# Fitting a nanobody to a helical face of gamma-soluble NSF attachment protein

The helical site considered here on gamma-soluble NSF attachment protein posed a problem of mixed chemistry. Its leucine, isoleucine and alanine side chains lay among charged and amide groups, so a binder had to cover nonpolar surface while compensating polar neighbours for the water they lost.

Target sequence: MAAQKINEGLEHLAKAEKYLKTGFLKWKPDYDSAASEYGKAAVAFKNAKQFEQAKDACLREAVAHENNRALFHAAKAYEQAGMMLKVSNTVSKWLWRYSELANS

Starting nanobody (VHH): QVQLVESGGALVQPGGSLRLSCAASGFTISGSLGRWYRQAPGKEREWVAGMYSGRFFISYEDSVKGRFTISRDDARNTVYLQMNSLKPEDTAVYYCNVLEDGSYWGQGTQVTVSS

All structures were computed, and every binding outcome was inferred from them rather than measured. Residues were numbered sequentially along each chain, without an antibody numbering scheme.

In the starting model, the binder's Leu33, Trp47 and Phe57 covered nonpolar parts of the site, while its Arg35 paired with target Glu11, and its Glu100 and Asp101 with target Lys18. At each step, a script mutated the best design so far, and the variant was compared with that design.

## Asp101Asn

Binding to the target after Asp101Asn was predicted to be reduced. In the binder's CDR3 loop, Asp101 had formed a salt bridge with target Lys18, and the variant could not be placed confidently. Asparagine is similar in shape but neutral, which suggested that the charge mattered.

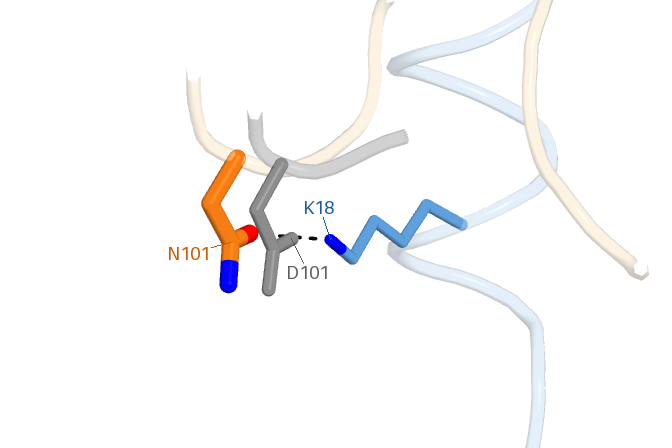
Asp101Asn beside target Lys18, with the old side chain in gray, the new one in orange and the target residue in blue. The close-ups each come from a single predicted structure, whose polar contacts are dashed; the text goes by what most predictions agree on, which may be fewer bonds.

## Gly50Ser

Predicted binding with Gly50Ser worsened. Gly50, in CDR2, had only grazed target Leu10, and the variant had no reliable binding geometry. There may have been too little room for even a small side chain.

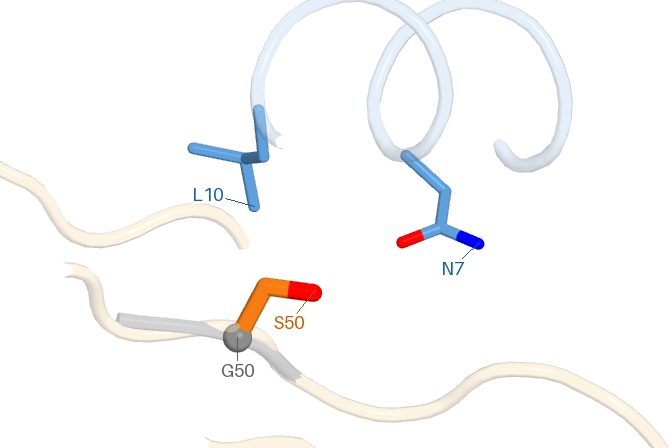
Gly50Ser laid onto the earlier pose, near target Asn7 and Leu10.

## Ser59Trp

With Ser59Trp swapped in, the nanobody ended up a weaker predicted binder. This CDR2 serine had rested against target Leu10 and hydrogen-bonded to target Gln53. The new complex was uncertain, but a bulky indole probably could not reproduce that compact arrangement.

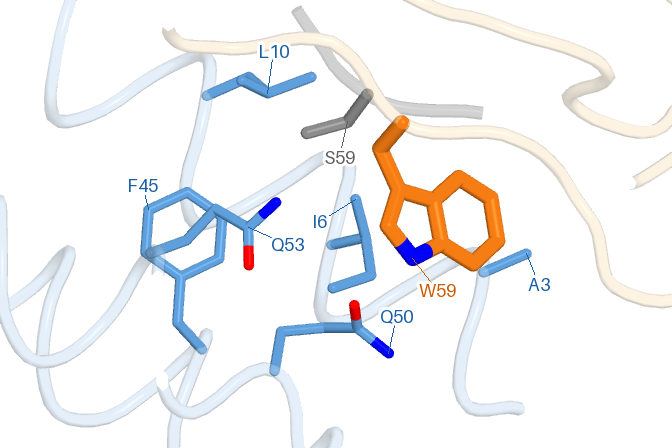
Ser59Trp among target residues including Leu10, Phe45 and Gln53.

## Asp101Gln

Asp101Gln was expected to make the binder looser than the best design so far. No dependable pose emerged. Glutamine's longer reach apparently could not replace the charge that had attracted target Lys18.

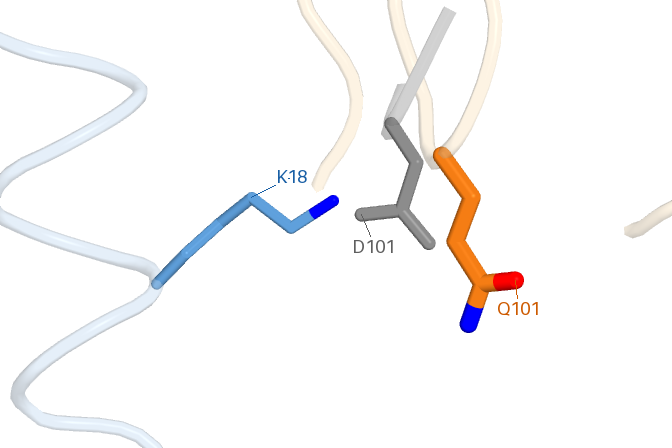
Asp101Gln superimposed on the earlier pose, beside target Lys18.

## Ser53Ala and Gly54Ser

Computed affinity was compromised by Ser53Ala and Gly54Ser together. Neither original CDR2 residue had touched the target consistently, and the variant's placement was uncertain. The contacts did not explain the loss, and neither mutation could be blamed individually.

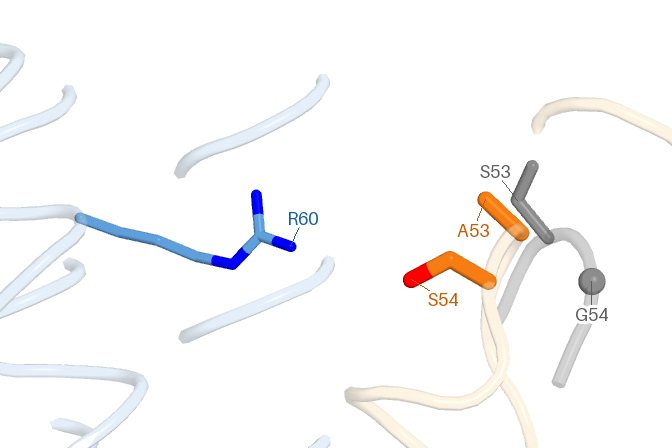
Ser53Ala and Gly54Ser laid onto the earlier pose, with target Arg60.

## Gly50Asp

Modelled binding after Gly50Asp was reduced. Glycine's marginal contact with target Leu10 gave way to an unresolved interface. As with serine, crowding was plausible, perhaps compounded by placing a charge against a leucine.

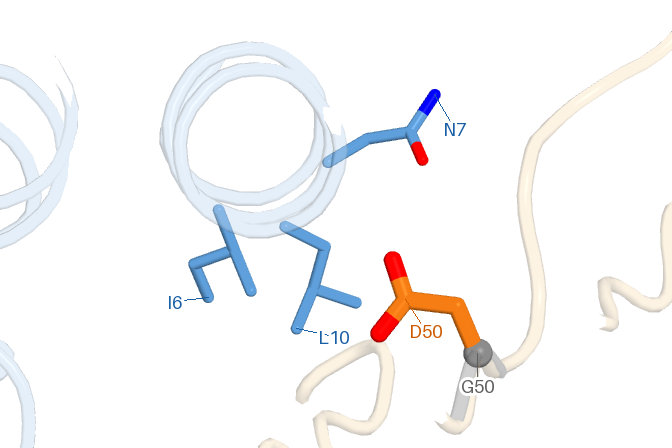
Gly50Asp superimposed on the earlier pose, near target Ile6, Asn7 and Leu10.

## Leu33Ile

Binding with Leu33Ile was predicted to worsen. Leu33, in CDR1, had lain against target Leu10 and Glu11, whereas the variant found no convincing position. Isoleucine is similarly hydrophobic but branches nearer the backbone, so shape was the likely difficulty.

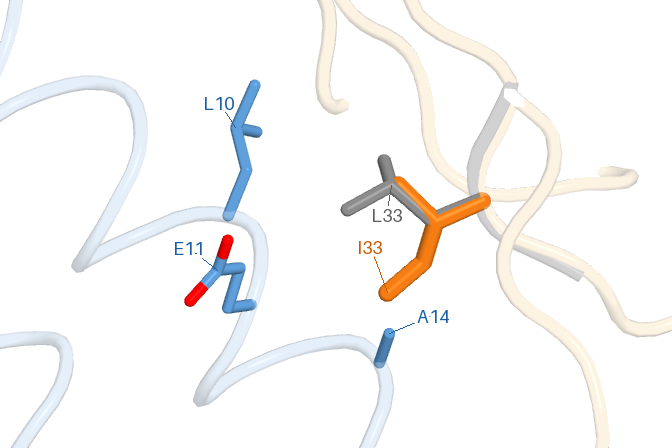
Leu33Ile laid onto the earlier pose, with target Leu10, Glu11 and Ala14.

## Asp101Met

Introducing Asp101Met left a weaker binder in the prediction. Methionine could not retain the salt bridge to target Lys18, and the pose became unreliable. As with both amides, the missing negative charge seemed responsible.

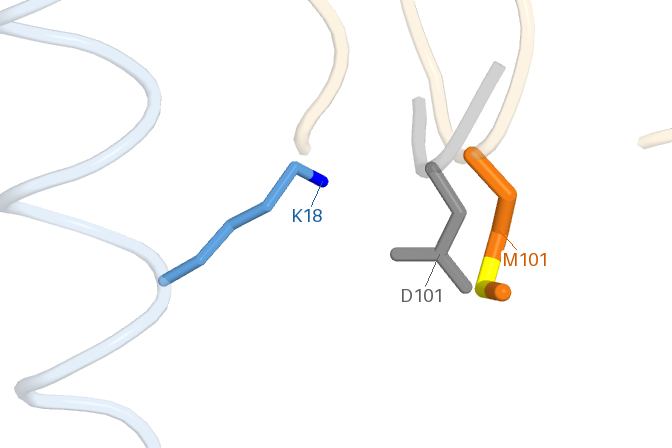
Asp101Met beside target Lys18.

## Ser59Thr

Ser59Thr was predicted to loosen binding. Serine's contacts with target Leu10 and Gln53 could not be confirmed in the poorly defined complex. Because threonine retains a hydroxyl, its extra methyl group may have been enough to disturb the fit.

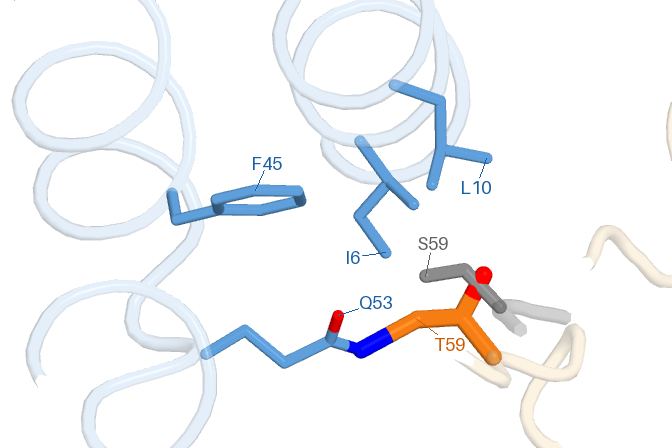
Ser59Thr with target Ile6, Leu10, Phe45 and Gln53.

## Phe57Arg

Predicted affinity was compromised by Phe57Arg. The CDR2 ring had contacted target Leu13, Glu17 and Arg60, and no trustworthy arrangement replaced it. Although arginine might have paired with the glutamate, it probably covered the leucine poorly and risked repulsion from Arg60.

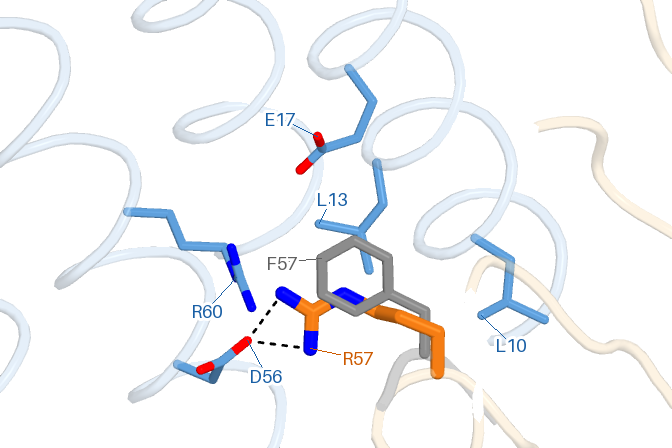
Phe57Arg among target residues including Leu13, Glu17 and Arg60.

## Leu33Tyr

Computed binding to the target fell after Leu33Tyr. Leucine had fitted against target Leu10 and Glu11, but the tyrosine variant could not be positioned reliably. Together with the isoleucine result, this suggested a preference for leucine's particular shape.

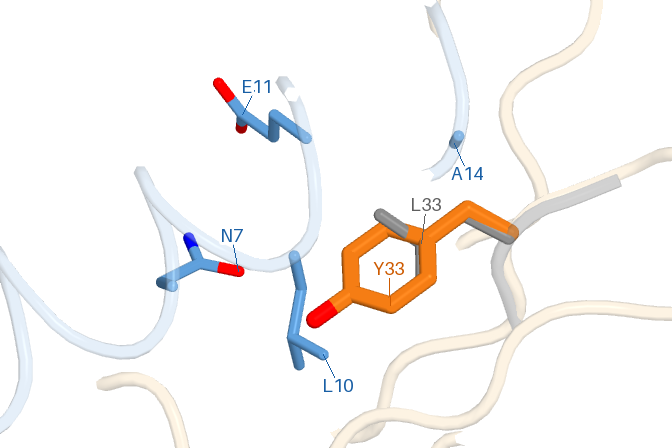
Leu33Tyr superimposed on the earlier pose, near target Asn7, Leu10, Glu11 and Ala14.

## Ser59Gln

Modelled binding with Ser59Gln worsened. The variant's contacts were uncertain, but glutamine, although able to hydrogen-bond, was probably too large for serine's place beside target Leu10 and Gln53. The starting nanobody remained the best design so far.

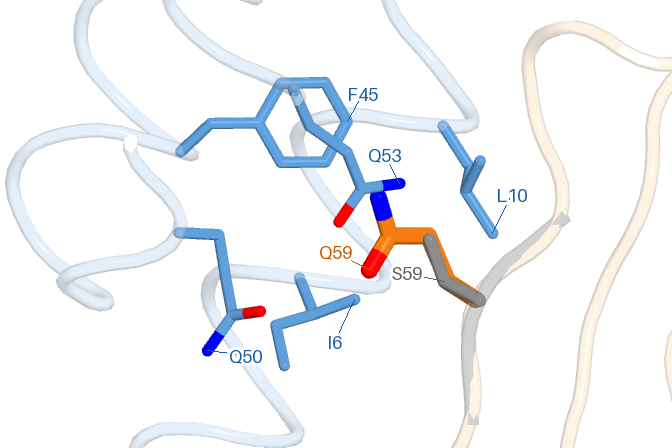
Ser59Gln laid onto the earlier pose, with target residues including Leu10, Gln50 and Gln53.

## Tyr52Val and Glu100Asp

With Tyr52Val and Glu100Asp swapped in, the nanobody ended up a stronger predicted binder. In CDR2, valine kept tyrosine's contacts with target Ala14 and Glu17 and also reached Leu10, although binder Phe57 lost contact with Glu17. In CDR3, the shorter aspartate preserved the salt bridge to target Lys18.

A compact hydrophobic residue may have seated CDR2 better against the helix, but neither mutation was tested alone, so the gain could not be assigned. Both were carried forward.

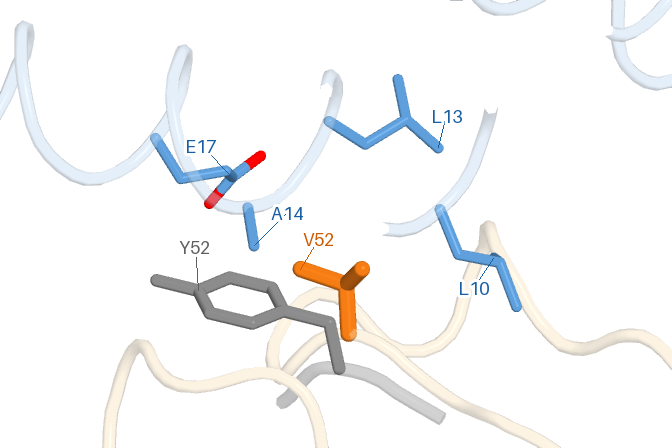
Tyr52Val with target Leu10, Leu13, Ala14 and Glu17.

## Gly54Ser

Gly54Ser was expected to make the binder tighter than the best design so far. Whereas glycine had made no persistent contact, serine engaged target Glu17 through both backbone and side-chain hydrogen bonding. Its hydroxyl, a good donor to a carboxylate, plausibly anchored the loop.

Elsewhere, binder Trp47 gained contact with target Leu10. Packing seen in the starting model also returned, between binder Phe56 and target Arg60 and between binder Ser59 and target Leu10. The mutation was retained.

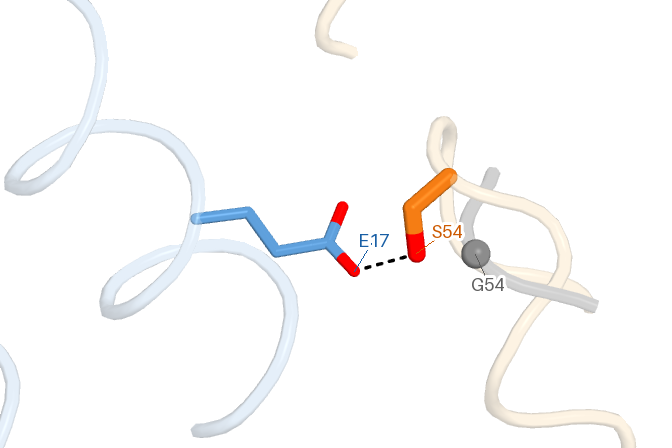
Gly54Ser beside target Glu17.

## Ser54Leu

Computed affinity was compromised by Ser54Leu. The hydrogen bonds to target Glu17 disappeared, and leucine found no lasting contact of its own. Binder Val52 also lost its packing against Glu17, as did binder Trp47 and Ser59 against target Leu10. These wider losses supported an anchoring role for serine, which was kept.

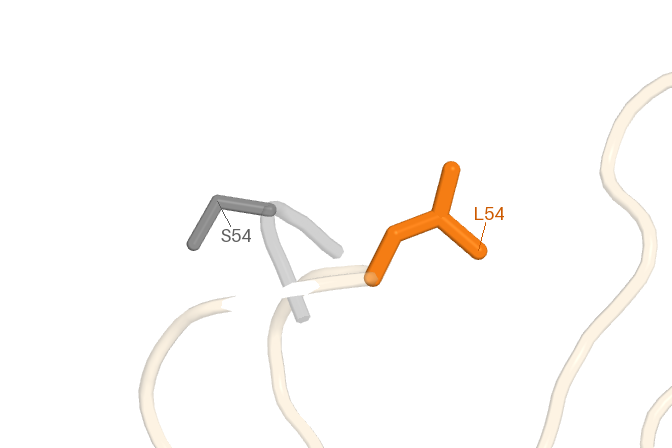
Ser54Leu with the old binder laid onto the new pose and no target residue close enough to be drawn.

## Ser53Ala

Binding to the target after Ser53Ala was predicted to improve. By this stage, binder Ser53 had acquired a backbone hydrogen bond to target Glu17, and alanine preserved it. Binder Leu33 gained contact with target Ala14, while binder Val52 lost contact with target Leu13. The hydroxyl was apparently dispensable, and the loop may have settled differently, though the contacts did not clearly explain the gain. Alanine was retained.

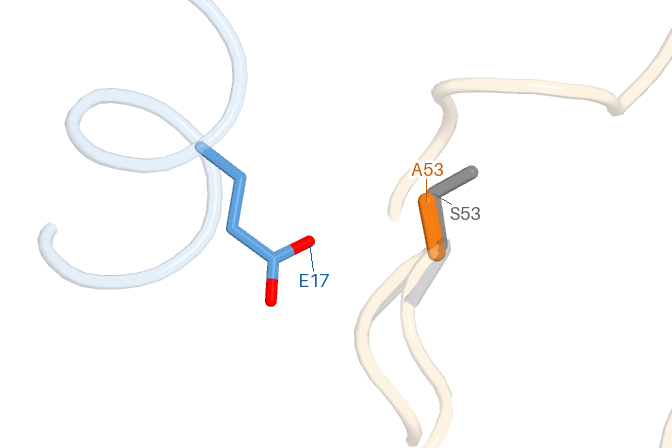
Ser53Ala beside target Glu17.

## Tyr52Val, Ser53Ala, Gly54Ser and Glu100Asp combined

The best design overall carried these four mutations. It had a confidently modelled interface and was predicted to bind far better than the starting nanobody.

Final sequence: QVQLVESGGALVQPGGSLRLSCAASGFTISGSLGRWYRQAPGKEREWVAGMVASRFFISYEDSVKGRFTISRDDARNTVYLQMNSLKPEDTAVYYCNVLDDGSYWGQGTQVTVSS

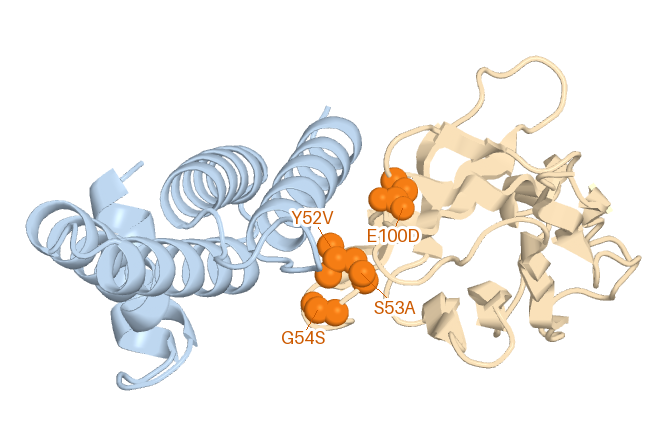
The final complex, with the target in pale blue, the binder in pale orange and the mutated side chains as orange spheres.

Ser53Ala and Gly54Ser had together weakened predicted binding in the starting design, yet each helped when added in turn after Tyr52Val and Glu100Asp. Their value therefore appeared to depend on context, perhaps on the neighbouring residue at binder position 52.

The predictions favored a binder that covered the target's nonpolar stripe of Ala3, Ile6, Leu10, Leu13 and Ala14 with Leu33 and the aromatic Trp47 and Phe57. Around this stripe, they favored complementary polar groups: binder Arg35 for target Glu11, binder Arg35, Tyr37 and Trp47 for target Asn7, and acidic residues at binder positions 100 and 101 for target Lys18. Target Glu17 was best met by a compact CDR2 segment, with Val52 supplying packing, Ala53 a backbone hydrogen bond and Ser54 a hydroxyl.

In the backgrounds tested, the predictions disfavored neutralizing binder Asp101, reshaping Leu33, or introducing arginine at position 57 or leucine at 54. Near target Leu10, they favored keeping the binder's position 50 a glycine and position 59 a serine, small enough to fit while hydrogen-bonding to target Gln53.